Interviewer: The target is a Phasin family protein from Bacteria, and the binder is a 69-residue minibinder.

Target sequence: MATLYDRVVKGMEVALETAQKSVEALMGKAEDTAEVIKLRLEKTRLEREISRKFAELGSKLYEKAVREGKEVGILQEPEVQQLIEDLKRMDRELAHTQALMEQEIRKQEEAKAS

Starting binder sequence: SEDDEEKRYLIRVVRRAMPDANKPLAADMIREAAEAGEDGEATAEAMREVREAFSSVADRIVKRIEEAQ

Computed backbone of the complex, before any changes:
């Protein structure tokens, strides 16, 4: 059956594949302008920051629920609320960056047609 | 409604947070076990137990979100 070694190797293959896809996305299409490339890089940066913030939140929730033994009010804790607010802000920034990228692409398509 | 949308958002956040917290911990456990020459099956079982503990915490918090009004 599958060993821990086999599962770690599989996880590394998935991580490598994910990294390769990220490089391909950063390189984008050959016809992307500098503006679109900047927005793609910002999107990738935000996605990484969001993932780190989620990990920070999960660790904090575990700490409070298990190590501190809290049964109620965990989500109302100031530290947890701040992390949730940070995630809401980052989600808005990511959505805004995506919208700007789409707008820039449309603007360039319109310029070509004129 | 807005209350239902906030509730759904909080549930998604909690359910995402636990796997994301578990990934770096699992990587550390694997590295430490390899450095110590420890049995791979014992390490895998410990990692499973940690993942189940995080999942249990997520379920408890989600349940309280669902019960809130």
């Amino acid at each position: 059956m599958a060993t821990l070694y086999d599962r770690v190797v599989k996880g590394m293959e998935v991580a490598l594949e994910t990294a390769q896809k990220s490089v391909e996305a950063l390189m984008g299409k050959a016809e992307d302008t500098a503006e679109v490339i900047k927005l793609r890089l910002e999107k990738t940066r935000l996605e990484r920051e969001i993932s780190r913030k989620f990990a920070e939140l999960g660790s904090k929730l575990y700490e409070k629920a298990v190590r501190e033994g809290k049964e109620v009010g965990i989500l109302q804790e100031p530290e947890v609320q701040q992390l949730i607010e940070d995630l809401k802000r980052m989600d808005r920034e990511l959505a805004h960056t995506q919208a700007l990228m789409e707008q820039e692409i449309r603007k360039q398509e319109e310029a070509k047609a004129s | 409604s807005e209350d239902d949308e906030e509730k759904r958002y909080l549930i998604r956040v909690v359910r995402r947070a636990m796997p994301d917290a578990n990934k770096p911990l699992a990587a550390d456990m694997i590295r430490e076990a390899a450095e110590a020459g420890e049995d791979g099956e014992a390490t895998a079982e410990a990692m499973r137990e940690v993942r189940e503990a995080f999942s249990s915490v997520a379920d408890r918090i989600v349940k309280r979100i669902e019960e809130a009004q």

Every structure here, and every shift in binding, is a computed prediction; none of it was measured. The starting binder is the first working design. Is V14M together with M18L, both in the binder's helix 1, an upgrade?

Designer: No, a predicted downgrade. In the working design, binder M18 lies against target G58 and L61, while V14 only grazes target L61 and L75. With both changes in place, the model finds no placement it trusts, so there are no new contacts to compare. All four side chains are nonpolar, so polarity doesn't explain the loss, and the pair can't be split. The working design stays as it was.

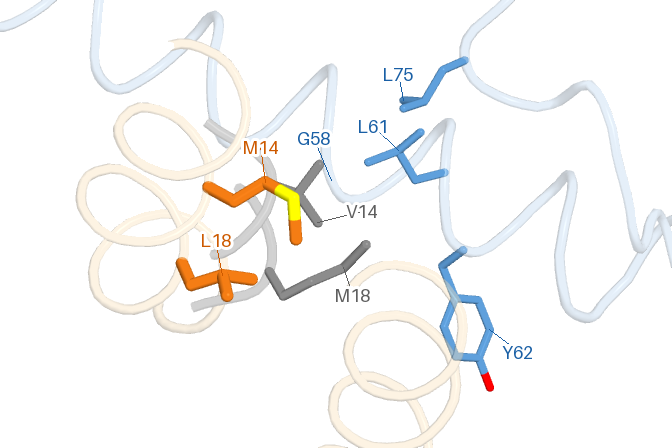
V14M and M18L near target G58, L61, Y62 and L75, with the old side chains in gray, the new ones in orange and the target in blue. Each close-up shows one of several predicted models, with close polar atoms joined by dashes; some don't hold up in repeat predictions, and the text doesn't count them.

Interviewer: Suppose someone swapped in D28A, further along helix 1. Would that be an upgrade for binding?

Designer: Yes, a predicted upgrade. Neither the old aspartate nor the new alanine holds a steady contact with the target. Two contacts elsewhere even disappear: binder L10 with target I84, and binder I30 with target V8. The contacts therefore don't explain the gain. What certainly changes is that a negative charge is gone. D28A joins the working design.

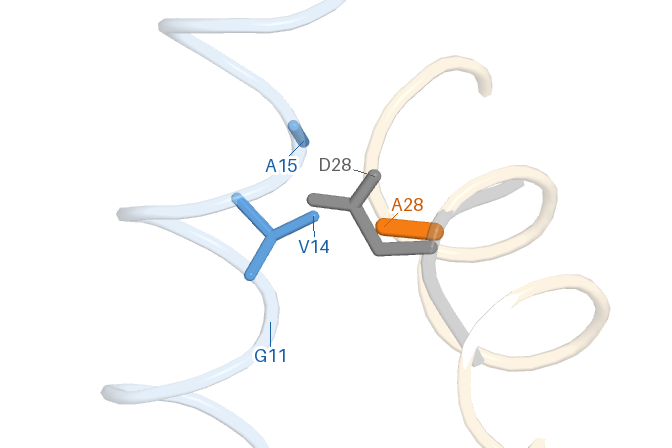
D28A, with target G11, V14 and A15 nearby.

Interviewer: Take K23E with A33G, both in helix 1. Predict the direction in which the pair shifts affinity for the target.

Designer: Downward; affinity likely drops, and by a large margin. Neither K23 nor A33 has a steady contact to lose, and the variant has no reliable modelled pose. K23E reverses a charge and A33G removes a small side chain, but nothing here shows which of them does the harm. Both changes are dropped.

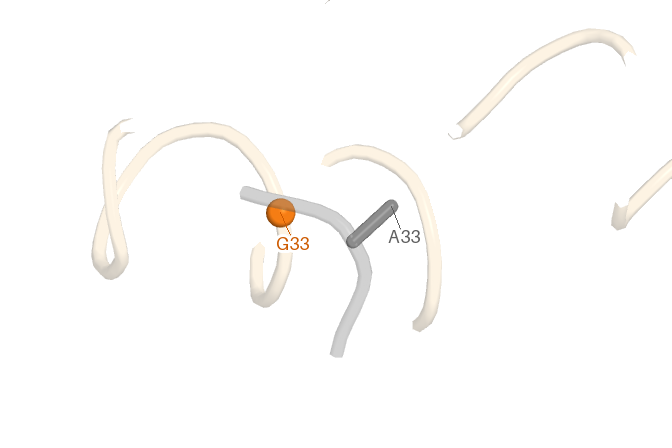
A33G in helix 1, with no target residue close enough to be drawn.

Interviewer: Is A27D, right beside the new A28, an upgrade?

Designer: No, a predicted downgrade. Position 27 has no steady target contact with either residue, so the contacts leave the result unexplained. The change does put a negative charge next to the spot that has just lost one, and that may matter, but it is only an inference. A27 stays.

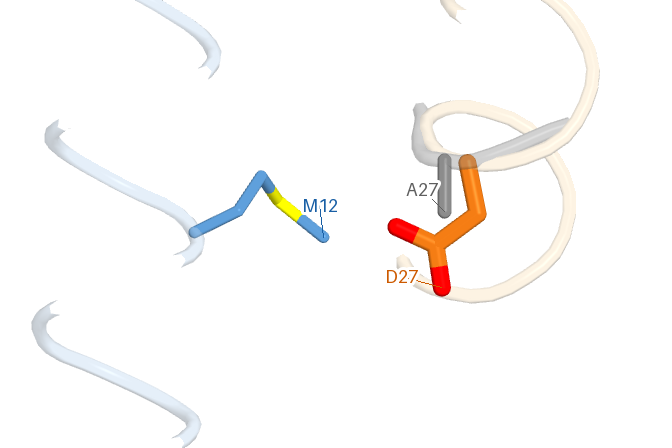
A27D in helix 1, with target M12 nearby.

Interviewer: Suppose someone swapped in R31L, also in helix 1. Would that be an upgrade for binding?

Designer: No, a downgrade, and a large one by prediction. R31 makes no steady contact with the target, and with L31 the model can't settle on a pose. Leucine replaces a positive charge with a greasy side chain, yet no lost contact accounts for so big a fall. R31 stays.

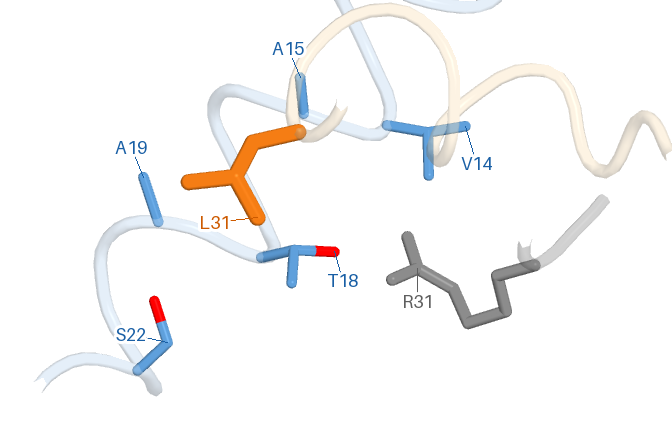
R31L, with target V14, A15, T18, A19 and S22 in the surroundings.

Interviewer: Now E38F, in the loop between the binder's helices. Predict the direction in which it shifts affinity for the target.

Designer: Downward; affinity likely drops, again by a lot. Neither E38 nor F38 holds a steady target contact. Elsewhere, binder R64 even gains a salt bridge with target E71, and the variant still ranks far lower. One inference is that a large aromatic ring with no target surface to cover is a poor trade for a charged, water-friendly residue. E38 stays.

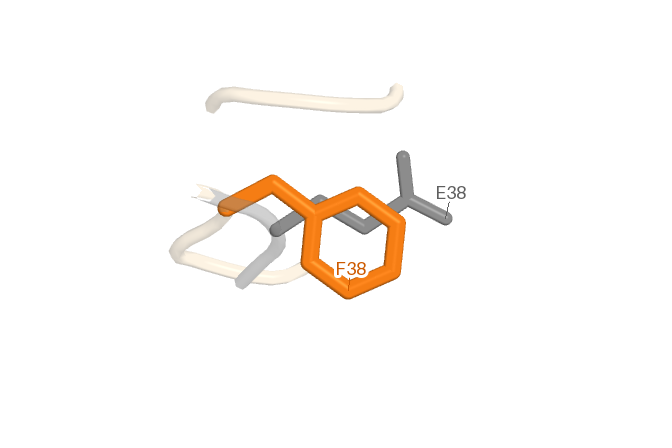
E38F in the loop, with no target residue close enough to be drawn.

Interviewer: Is D20I together with P24G, near the end of helix 1 that carries A17 and A21, an upgrade?

Designer: Yes, an upgrade, and a large one by prediction. Position 20 rests on target F54 and A55 both before and after, so what changes there is the chemistry. Isoleucine is nonpolar, like those two neighbors, and that probably suits them better than a charged aspartate. P24 only brushes target A55, and G24 has no steady contact. Binder L10 also regains target I84. The two changes came together, so glycine's share is unknown. Both join D28A in the working design.

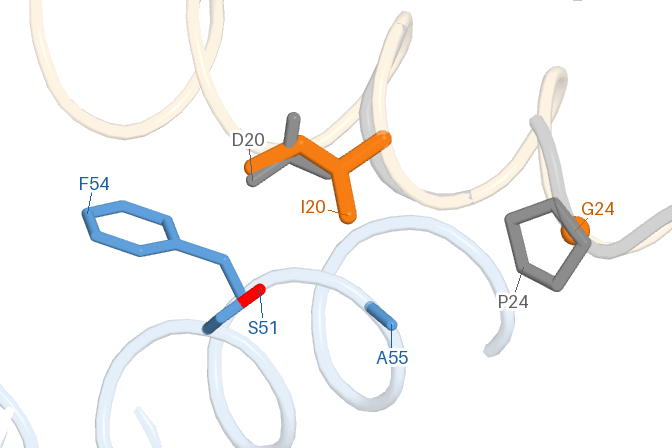
D20I and P24G beside target S51, F54 and A55.

Interviewer: Suppose someone swapped in Y9R, near the start of helix 1. Would that be an upgrade for binding?

Designer: No, a downgrade, and a steep one by prediction. Y9 lies against target K88. Arginine brings a positive charge toward that positively charged lysine, so repulsion is a reasonable inference. The variant has no dependable pose, so the new contacts can't be checked. Y9 stays.

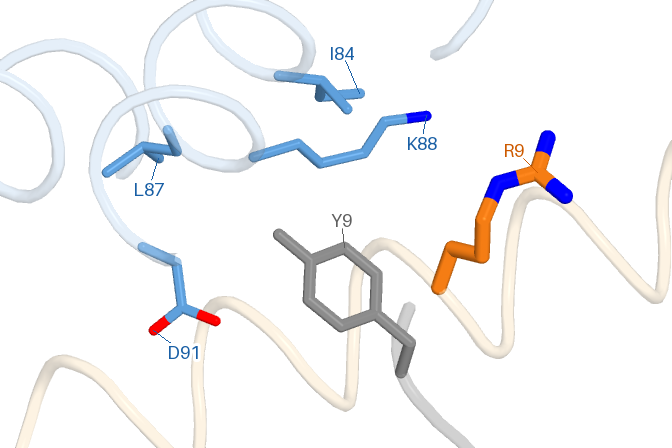
Y9R, with target I84, L87, K88 and D91.

Interviewer: A17E sits mid-helix 1. Predict the direction in which it shifts affinity for the target.

Designer: Downward; affinity likely drops sharply. A17 is a small nonpolar residue set against target F54 and L57. Glutamate is bulkier and negatively charged, which likely fits poorly beside those two greasy side chains. Here too the model offers no confident placement. A17 stays.

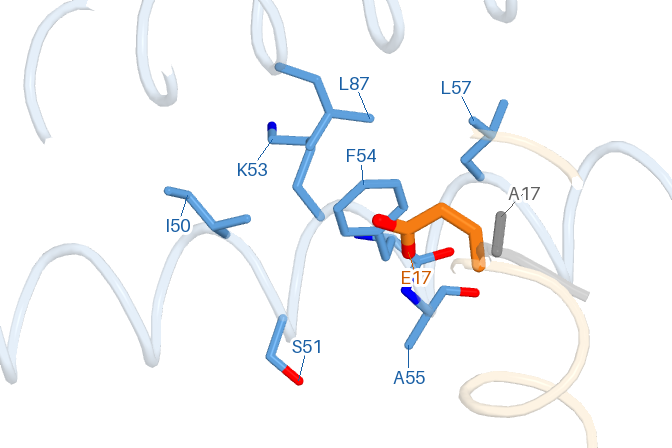
A17E, with target I50, S51, K53, F54, A55, L57 and L87.

Interviewer: Moving to helix 2, is T43I an upgrade?

Designer: No, a predicted downgrade. T43 makes only a slight contact with target R7, and I43 makes none that lasts. Two contacts further along helix 2 vanish as well: binder R60 with target E71, and binder I61 with target I74. Those losses fit the lower ranking, though why a change at 43 should cause them isn't clear. T43 stays.

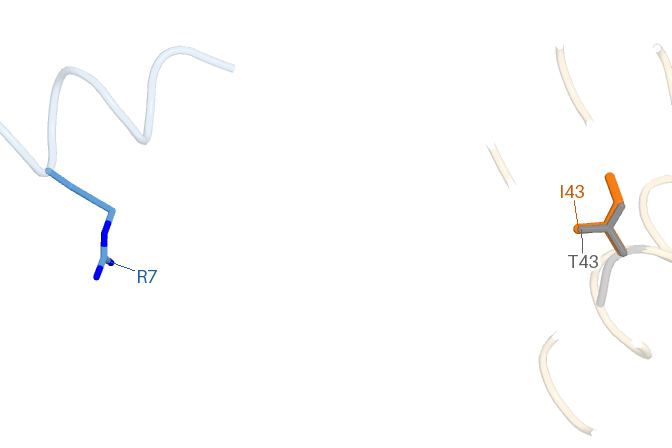
T43I, with target R7.

Interviewer: Suppose someone swapped in R64Q, toward the far end of helix 2. Would that be an upgrade for binding?

Designer: Yes, a predicted upgrade. R64 lies along target V72. Q64 instead uses its side chain to hydrogen-bond to the backbone of target E71. The whole pose shifts too: binder V14 now meets target L61, and R60 trades its packing on target E71 for a hydrogen bond to the backbone of target K70. A neutral, polar side chain seems to suit this loop, though the shift may share the credit. R64Q joins D20I, P24G and D28A in the working design.

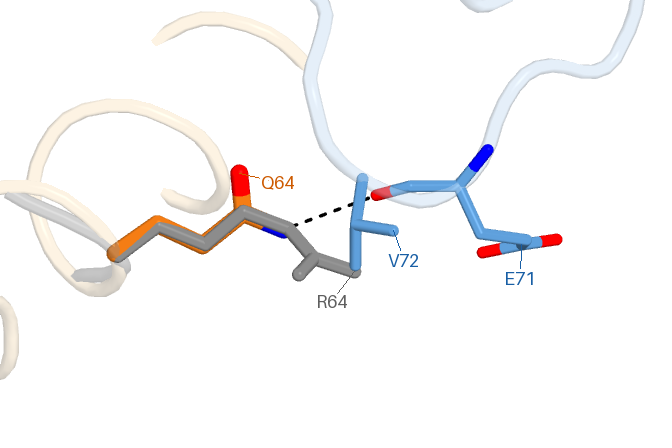
R64Q, with target E71 and V72.

Interviewer: With that design in hand, take M18L by itself. Predict the direction in which it shifts affinity for the target.

Designer: Neither direction; affinity likely stays about the same. M18 touches target G58, L61 and Y62. L18 keeps the first two and loses Y62, and binder V14 lets go of target L61. Leucine is also nonpolar, which may be why the swap costs so little. M18 stays.

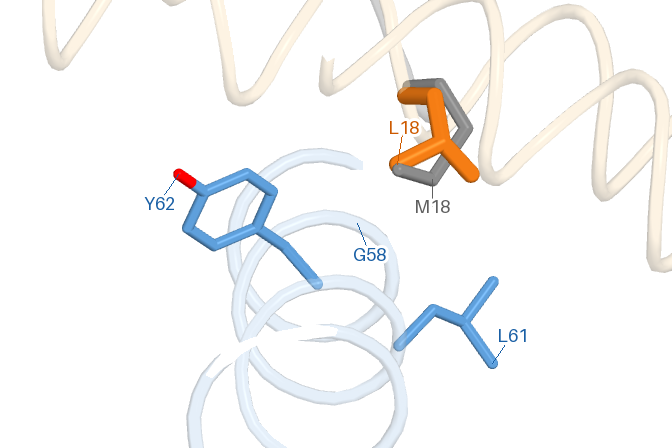
M18L, with target G58, L61 and Y62.

Interviewer: Is A27D an upgrade when it is made in the current working design?

Designer: No, more of a sidegrade, by prediction. Position 27 still has no steady target contact with either residue. The same change ranked lower in the earlier design, so its effect seems to depend on the rest of the binder, and the contacts don't say how. A27 stays.

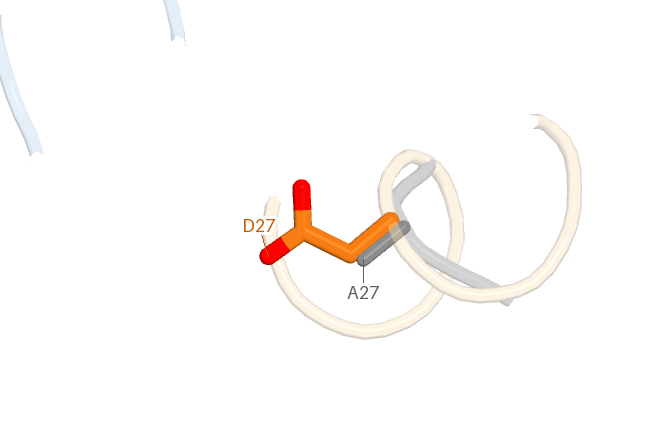
A27D in the later working design, with no target residue close enough to be drawn.

Interviewer: Suppose someone swapped in M18L along with Q64R, which puts the arginine back. Would that be an upgrade for binding?

Designer: No, a predicted downgrade. R64 gains a salt bridge with target E71, and binder A53, V57 and R60 pick up contacts with target Y62 or E71. Against that, Q64's hydrogen bond to the E71 backbone goes, as do R60's to the K70 backbone and V14's contact with target L61. M18L alone is about neutral, so the arginine looks like the costlier half, an inference that agrees with the gain from R64Q. The working design keeps M18 and Q64.

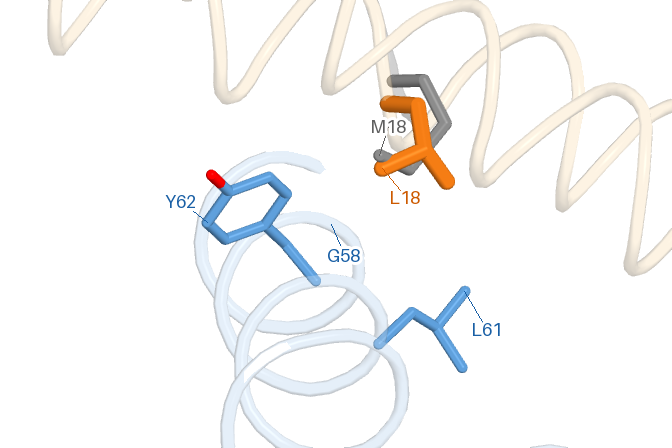
M18L from the paired variant, with target G58, L61 and Y62.

Interviewer: V57L is in the middle of helix 2. Predict the direction in which it shifts affinity for the target.

Designer: Neither direction; affinity likely holds steady. V57 sits on target A65, and the larger L57 reaches Y62 and E71 as well. Other contacts move in exchange: V14 loses target L61, M18 loses target Y62, and R60 swaps its hydrogen bond to the K70 backbone for packing on E71. The extra reach seems to be offset by those losses. V57 stays.

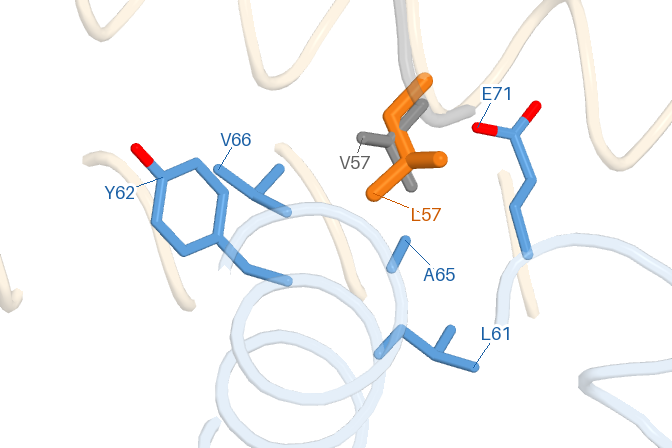
V57L, with target L61, Y62, A65, V66 and E71.

Interviewer: Is T43I combined with Q64L an upgrade?

Designer: No, a downgrade, and a large one by prediction. L64 still lies against target E71, but its side chain can't form the hydrogen bond that Q64 makes. R60's bond to the K70 backbone and V14's contact with target L61 go too. T43I ranked lower by itself in an earlier design, so the blame can't be pinned on leucine alone. Both changes are dropped.

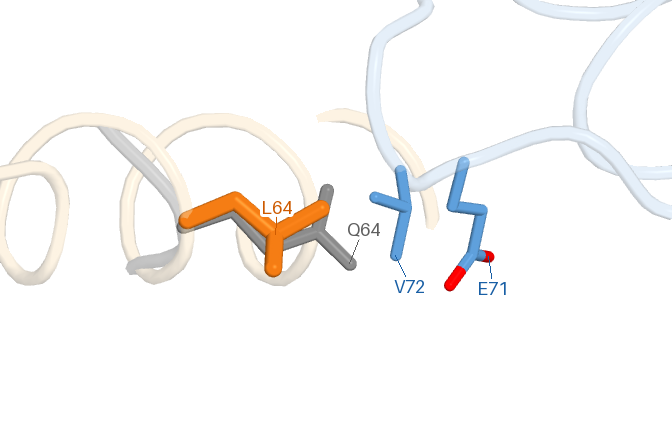
Q64L, with target E71 and V72.

Interviewer: Which design is the overall best, then?

Designer: The working design carrying D20I, P24G, D28A and R64Q. It is predicted to bind far better than the start, with a confidently modelled interface.

Final binder sequence: SEDDEEKRYLIRVVRRAMPIANKGLAAAMIREAAEAGEDGEATAEAMREVREAFSSVADRIVKQIEEAQ

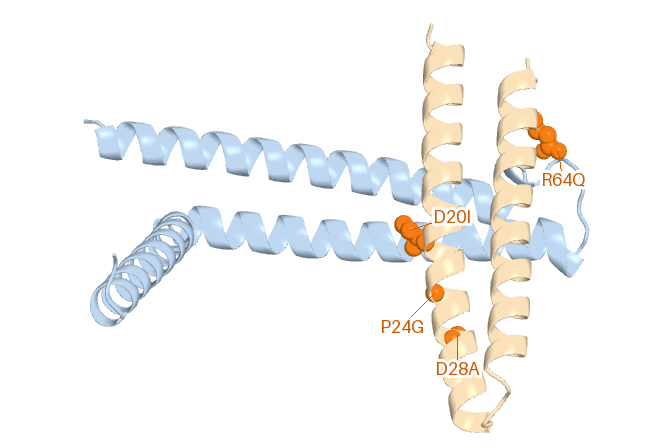
The whole final complex, with the target in pale blue, the binder in pale orange and the changed side chains as orange spheres.

Interviewer: What does this target want from a binder?

Designer: The predictions favor a greasy stripe along both helices. In helix 1, V13, A17 and I20 cover target F54, with A17 also on L57 and I20 on A55. V14 and M18 meet target L61, and L10 meets I84. In helix 2, I61 and I65 cover target L75, and V57 sits on A65. Position 17 favors something small and uncharged, while 18 and 57 tolerate leucine.

The edges favor polar partners. E6 pairs with target K88, and Y9 touches K88 and hydrogen-bonds to D91, so a positive charge at 9 is best avoided. At the target's K70–E71 loop, R60 and a neutral, polar Q64 do the work. Arginine at 64 ranks lower, and leucine does too, though it was tried only alongside T43I.

Lack of contact doesn't make a position free to change. R31L, E38F and the K23E and A33G pair all rank far lower, while D28A ranks higher, and contacts explain none of these.